How does a binder grip a surface that is charged in one place and greasy right beside it? Our site, on glutathione S-transferase from Novosphingobium sp. AP12, mixes glutamates and arginines with leucines, prolines and exposed backbone. Covering the nonpolar parts is generally favorable, but polar groups that lose their water need new partners.

Here is the target: MMQLLVPSWYPYQCLGRALDEMLGEPLARAPADANVAAEHVGEHWQFIALLDGGEPVLGTTAIGEALDRRYPTRRIIGIDPIGRAEVRAHVSRIEEMFWCLVMADMPDHPGFGRPLWNDGSGARERMLEEVPWRMDTIELFAAKRTTRFLSGELPSIADAFLAALLNTAAHQGIGPLLLRPSLQRWAAENGQGRPFTINT

And here is our starting nanobody: EVQLVESGGGQVETGGSLRLSCQASGSISSFFVMAWFRQRPGKEREFVATIFRRGGSTTYGSSVKGRFTISRDNAKSTVYLQMNSLKPEDTAVYYCYANKGRSSSWGQGTQVTVSS

Computed backbone of the complex, before any changes:
Amino acid sequence: MMQLLVPSWYPYQCLGRALDEMLGEPLARAPADANVAAEHVGEHWQFIALLDGGEPVLGTTAIGEALDRRYPTRRIIGIDPIGRAEVRAHVSRIEEMFWCLVMADMPDHPGFGRPLWNDGSGARERMLEEVPWRMDTIELFAAKRTTRFLSGELPSIADAFLAALLNTAAHQGIGPLLLRPSLQRWAAENGQGRPFTINT
Amino acid sequence: EVQLVESGGGQVETGGSLRLSCQASGSISSFFVMAWFRQRPGKEREFVATIFRRGGSTTYGSSVKGRFTISRDNAKSTVYLQMNSLKPEDTAVYYCYANKGRSSSWGQGTQVTVSS
Repeated sequence: MMQLLVPSWYPYQCLGRALDEMLGEPLARAPADANVAAEHVGEHWQFIALLDGGEPVLGTTAIGEALDRRYPTRRIIGIDPIGRAEVRAHVSRIEEMFWCLVMADMPDHPGFGRPLWNDGSGARERMLEEVPWRMDTIELFAAKRTTRFLSGELPSIADAFLAALLNTAAHQGIGPLLLRPSLQRWAAENGQGRPFTINT
Repeated sequence: EVQLVESGGGQVETGGSLRLSCQASGSISSFFVMAWFRQRPGKEREFVATIFRRGGSTTYGSSVKGRFTISRDNAKSTVYLQMNSLKPEDTAVYYCYANKGRSSSWGQGTQVTVSS
């Protein structure tokens, strides 16, 4: 039975919701019990995980591949080699930006702790300085699309991560800094519950 | 909460210049980032420029790069937007934005009108 392990931490809650919205139906949730989580992914799990009767699936693209195998007509990871490469490229750029937001907002958490965040002035700002140029790059490639979604007429894992990115930024109070013209069109078309809910 | 007040808007001819100011009610040295946005008639609010506290690094929207310059003066608690080579499509309400942690503040906006 396919189940999603979703940490209580806000960025991963955003991703879990975006996956549900991409699919048009909620994925079953694994119990949030710490013993069950540690049994499957270890005590340091800070990422969403897909459980499907075997080893836990971690990582954005890996979850997308597993969902694509389960829902082959949804085109979750693209249709052909070029389309699949395009989806993976979008995911790579979006996930790197998502990581910057995670790091900017998590100075003292286990597994992410760094001495620099103890000074209160340097590391968070350094991560946020990545926002403008990384968003320009995401925008550049989003602007090349000729389809409703980033890579096709159906939402892919790249679209789910874009929704999660924008909602995470909104929660951090920096949502406006991520918006660009093509991404605003994407959000207007796809972020009014069709399928995603985007709070900016 | 810190209040932001924009000023310096007005009417100017194509090719002209304006300097917008954003006065904060408290110290701006505590904000991680300050920015200018604009909302053109019938359009969504869009990014114009940012300035970060650390290192003073700046970024610009593609439509204004090379023409607009954002700067800050911590002693005066003020952020500026120097707008040169203005075009009719720069006509908009310009908003000042500031972020510290999960808190953000917006100004009320100042109108800029660029006439042909």

Residues are numbered sequentially along each chain, not by an antibody scheme. Every structure and every effect on binding here is computed, not measured. A script picks the changes and applies them to the best design so far, which we call the template.

## Design 1: Position 59

We begin with threonine 59 to serine, in the binder's CDR2 loop, and predicted affinity holds about level. Both side chains rest against the target's Pro132, so threonine's extra methyl group seems to add little. The starting design remains the template.

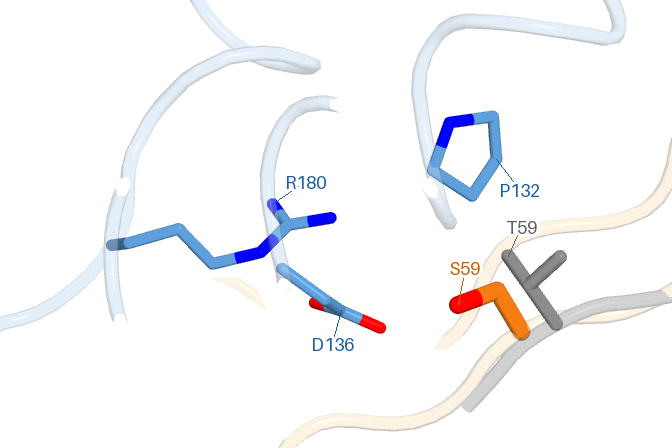
Threonine 59 to serine, with the old side chain gray, the new one orange, and target residues Pro132, Asp136 and Arg180 blue. These views use one predicted model apiece and draw its polar contacts as dashes; a bond that most other predictions lack is treated as absent in the text.

## Design 2: Position 97

Changing tyrosine 97 to proline, in CDR3, makes the design rank far worse. Tyrosine hydrogen-bonds to the backbone of the target's Gly173 and lies against Pro176 and Leu177. With proline, no reliable binding arrangement emerges. Proline has neither the aromatic ring nor the hydroxyl, and it may also distort the binder's backbone.

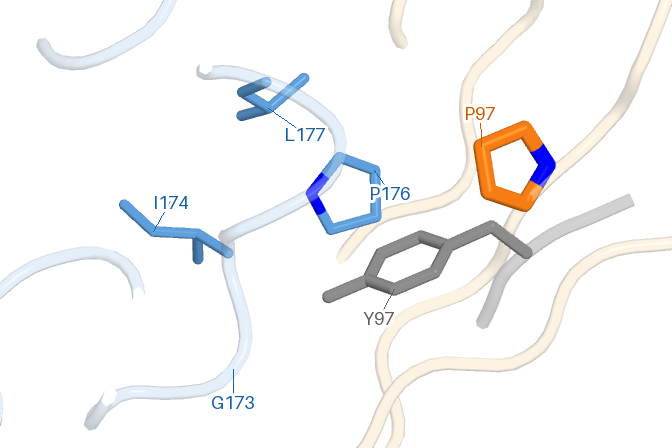
Tyrosine 97 to proline, with target residues Gly173, Ile174, Pro176 and Leu177.

## Design 3: Position 31

With phenylalanine 31 to leucine, in CDR1, the ranking hardly moves. Neither residue keeps a lasting contact with the target, which probably explains the tolerance. Next door, the binder's Phe32 comes off the target's Leu128 at no evident cost. We keep the template.

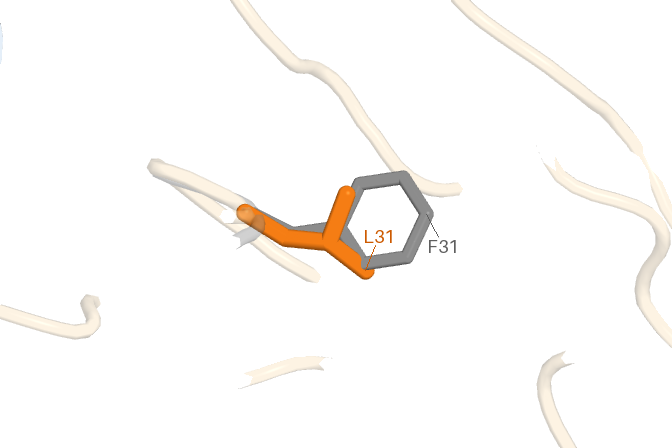
Phenylalanine 31 to leucine, with no target residue near enough to draw.

## Design 4: Position 97

Now take tyrosine 97 to serine: predicted affinity falls. Serine keeps a hydroxyl but appears too short to deliver it, and the contacts with the target's Gly173, Pro176 and Leu177 disappear. Elsewhere, binder Phe32 picks up target Ile174 and binder Phe37 picks up target Leu179, without making up the difference.

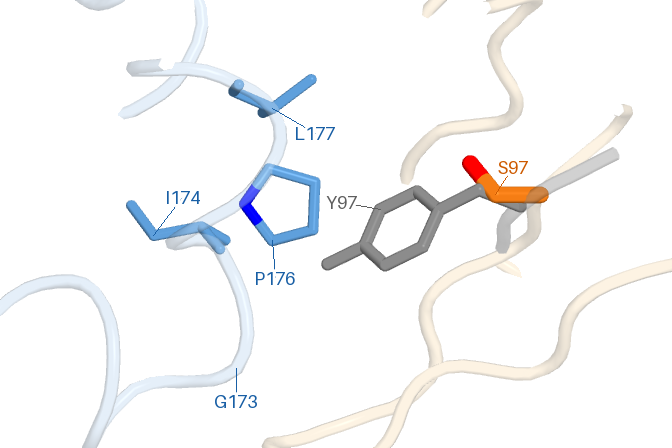
Tyrosine 97 to serine, beside the target's Gly173, Ile174, Pro176 and Leu177.

## Design 5: Position 52

Phenylalanine 52 to asparagine, in CDR2, ranks far worse. The template's ring covers the target's Leu128, Glu129 and Pro132, while the asparagine design cannot be placed with confidence. A small polar amide is presumably a poor cover for this stretch of helix.

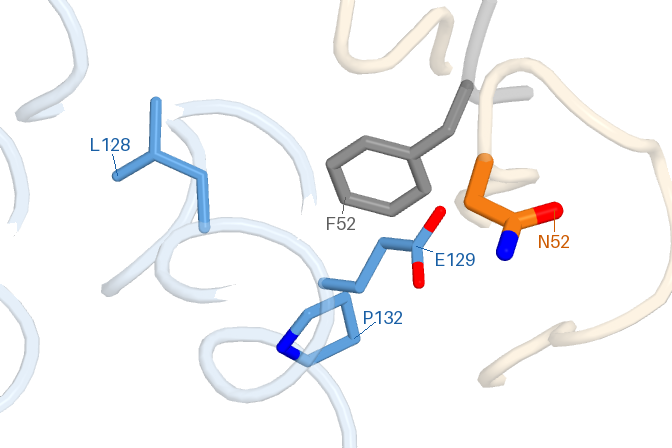
Phenylalanine 52 to asparagine, with target residues Leu128, Glu129 and Pro132.

## Design 6: Positions 35 and 55

Two changes arrive together, alanine 35 to leucine in CDR1 and glycine 55 to serine in CDR2, and predicted affinity rises. Alanine only grazes the target's Leu177, whereas leucine settles against both it and Pro176. Serine adds a hydrogen bond to the target's Glu129, where glycine has no regular partner.

Around them, the binder's Phe37 and Arg45 gain contact with target Leu179, and its Thr50 with target Leu177. Meanwhile binder Phe32 loses its packing against target Glu125 and Leu128, as does binder Arg53 against Glu125. A filled nonpolar gap or the new hydrogen bond could explain the gain, and we cannot separate them. Both changes enter the template.

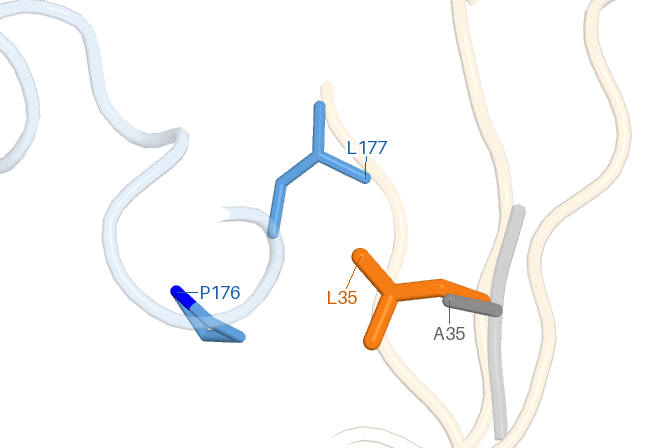
Alanine 35 to leucine, with the target's Pro176 and Leu177.

## Design 7: Position 59

Threonine 59 to phenylalanine ranks better and is carried forward. Its partner is still the target's Pro132, and a hydrogen bond from binder Arg102 to target His171 is actually lost, so the contacts alone do not explain the gain. One plausible reason is that flat aromatic faces stack well on proline rings.

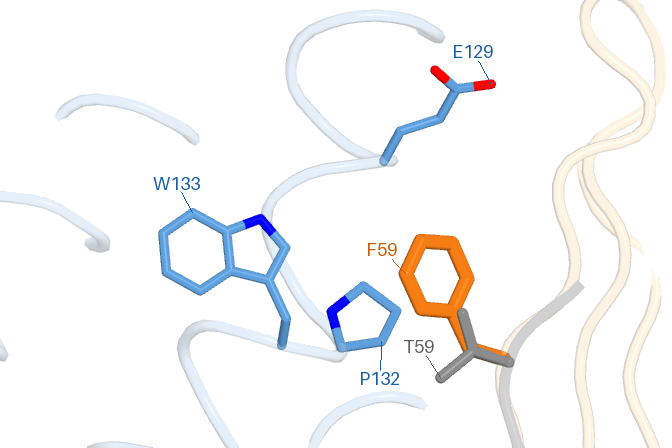
Threonine 59 to phenylalanine, near target residues Glu129, Pro132 and Trp133.

## Design 8: Position 59

When we change phenylalanine 59 to isoleucine, predicted affinity falls steeply. Isoleucine still touches the target's Pro132, but the binder's Phe52 no longer does. The framework contacts shift too: binder Arg45, for example, trades a hydrogen bond with target Gln184 for one with Thr200. Being hydrophobic is apparently not enough here, and the ring's shape may matter.

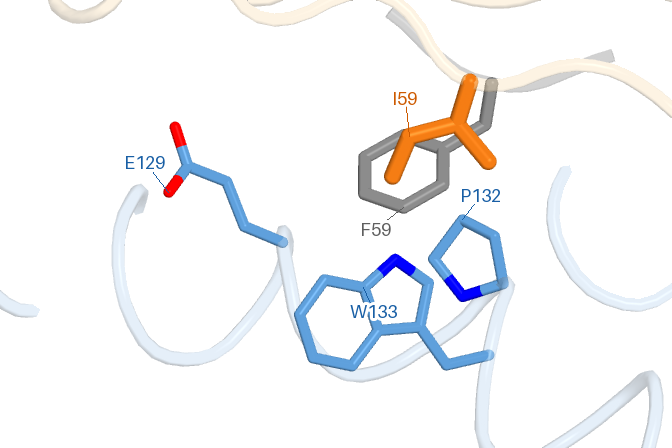
Phenylalanine 59 to isoleucine, near target residues Glu129, Pro132 and Trp133.

## Design 9: Position 102

Arginine 102 to lysine, in CDR3, leaves predicted affinity essentially unchanged. Lysine preserves the salt bridge to the target's Asp105 and gives up the contact with His171. That suggests either positive side chain can serve. The template retains arginine.

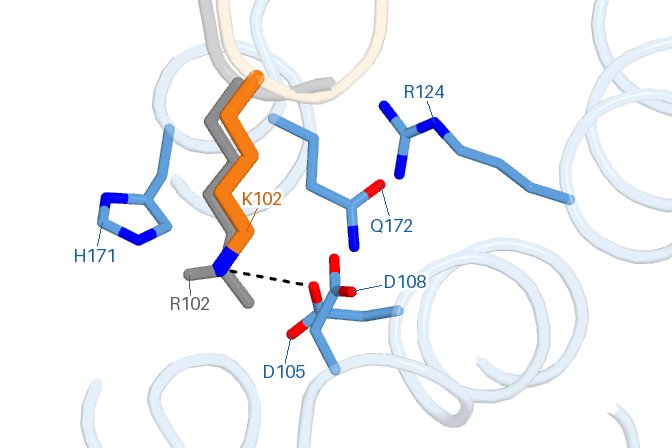
Arginine 102 to lysine, with target residues including Asp105, His171 and Gln172.

## Design 10: Position 52

With phenylalanine 52 to glutamate, the design ranks far worse. The ring that covers the target's Leu128, Glu129 and Pro132 is gone, and the complex has no trustworthy geometry. Repulsion from Glu129 could contribute, but neutral asparagine also fares badly, so losing the ring is the simpler explanation.

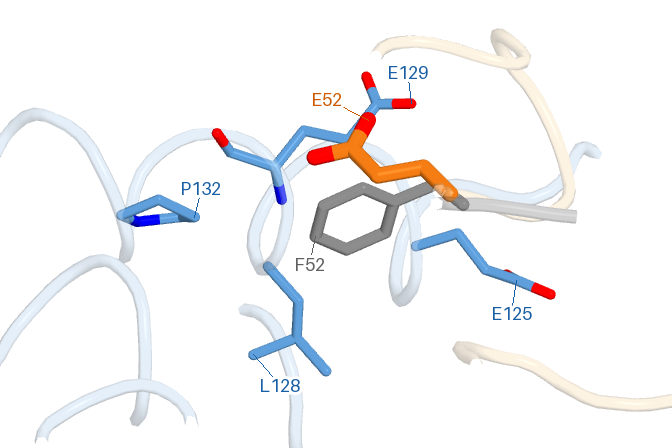
Phenylalanine 52 to glutamate, laid onto the template's pose, with target residues Glu125, Leu128, Glu129 and Pro132.

## Design 11: Position 35

Next comes leucine 35 to tryptophan, and predicted affinity falls sharply. Leucine touches the target's Pro176 and Leu177, but tryptophan keeps only Leu177. Despite some new packing elsewhere, binder Arg53 loses its salt bridge to target Glu125, and binder Asn99 its hydrogen bond to the backbone of target Gln172. The bulky indole may overfill the space and push these partners out of line.

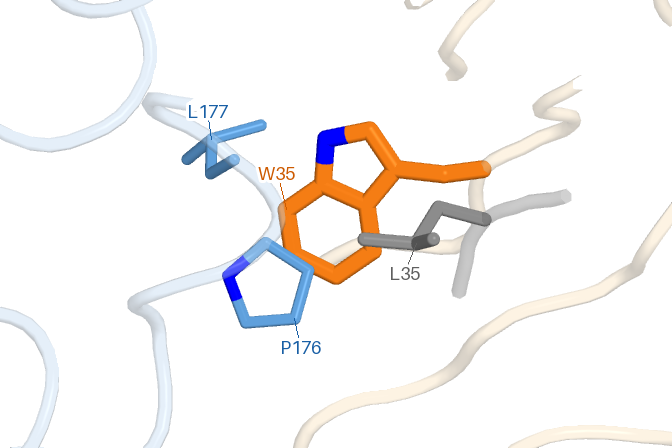
Leucine 35 to tryptophan, with the target's Pro176 and Leu177.

## Design 12: Position 54

Arginine 54 to glycine, in CDR2, ranks worse. Arginine lies along the target's Gly122 and Glu125, while glycine offers only a backbone hydrogen bond to Glu125. Lost packing, less positive charge near an acidic patch and a floppier loop are all possible causes.

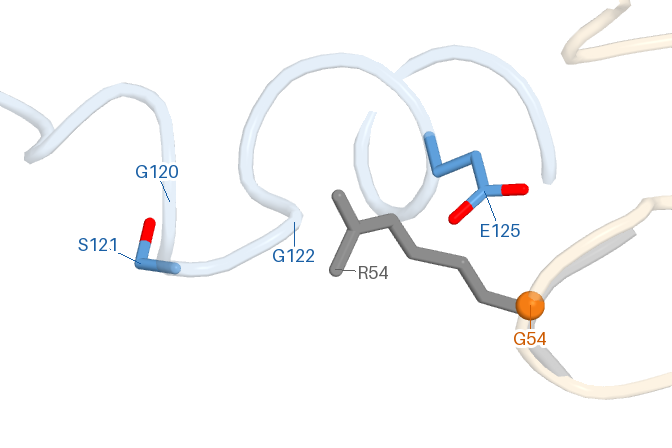
Arginine 54 to glycine, with target residues Gly120, Ser121, Gly122 and Glu125.

## Design 13: Position 32

On changing phenylalanine 32 to glutamate, in CDR1, predicted affinity rises. In this template the ring merely brushes the target's Arg124 and Glu125. Glutamate forms a salt bridge with Arg124 and rests against Glu125, which also gains packing from the binder's Arg53. Two negative charges now sit close together, but the new contacts seem to outweigh that cost. Glu32 joins the template.

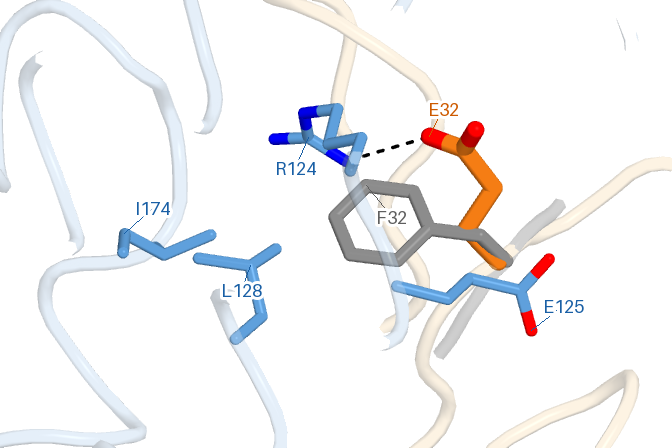
Phenylalanine 32 to glutamate, with target residues Arg124, Glu125, Leu128 and Ile174.

## Design 14: Positions 32 and 53

Pairing glutamate 32 to asparagine with arginine 53 to lysine gives a design that ranks worse. Neutral asparagine loses the salt bridge to the target's Arg124 and scarcely reaches the surface. Lysine, in CDR2, keeps the backbone hydrogen bond to target Glu125 but not arginine's salt bridge or packing. The lost charge pairs are the likely cause, though we cannot divide the blame.

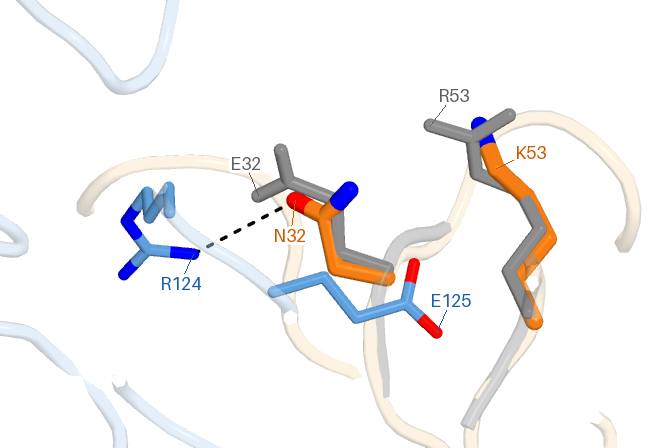
Glutamate 32 to asparagine and arginine 53 to lysine, with the target's Arg124 and Glu125.

## Design 15: Position 97

After tyrosine 97 to valine, predicted affinity falls a long way. Valine still touches the target's Pro176 but cannot hydrogen-bond to Gly173, and the binder's Leu35 slips off Pro176. New contacts from binder Glu44 to target Pro181 and Arg185 hint at a shifted pose. This position seems to need reach and a hydroxyl together.

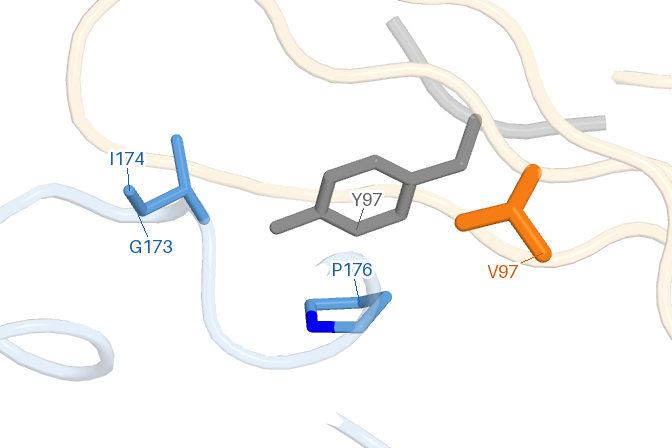
Tyrosine 97 to valine, with target residues Gly173, Ile174 and Pro176.

## What the predictions favor

The best overall is design 13, which ranks far better than the start and has a confidently predicted interface. It carries phenylalanine 32 to glutamate, alanine 35 to leucine, glycine 55 to serine and threonine 59 to phenylalanine.

Here is its sequence: EVQLVESGGGQVETGGSLRLSCQASGSISSFEVMLWFRQRPGKEREFVATIFRRSGSTFYGSSVKGRFTISRDNAKSTVYLQMNSLKPEDTAVYYCYANKGRSSSWGQGTQVTVSS

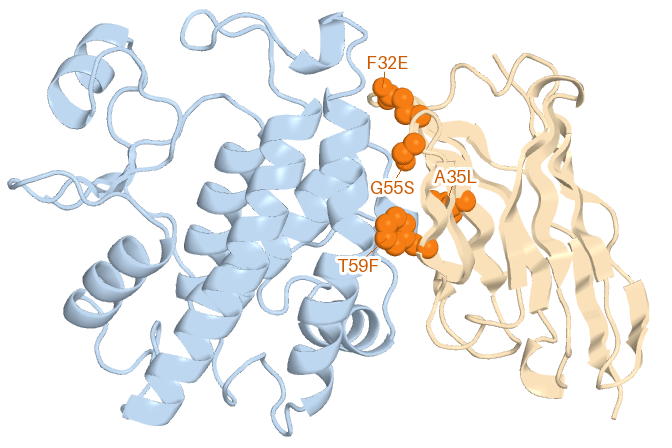
The final complex, with the target pale blue, the binder pale orange, and side chains that differ from the start as orange spheres.

So what does this target want? On its nonpolar surfaces, the predictions favor well-fitted shapes: aromatic rings at binder positions 52 and 59 over target Pro132, and a medium-sized side chain at binder position 35 against target Pro176 and Leu177. The binder's Tyr97 combines packing with a hydrogen bond to the target's Gly173 backbone, while its framework residues Phe37 and Phe47 cover target Leu179.

On the charged surfaces, they favor complementary partners. The binder's Glu32 meets target Arg124, its Arg53 and Arg54 meet target Glu125, and arginine or lysine at 102 meets target Asp105. Its Ser55 bonds to target Glu129, though any benefit is seen only together with Leu35.

The predictions argue against small replacements for the binder's Tyr97, polar residues at 52, tryptophan at 35, isoleucine at 59, glycine at 54, and giving up the salt bridges at 32 and 53 together.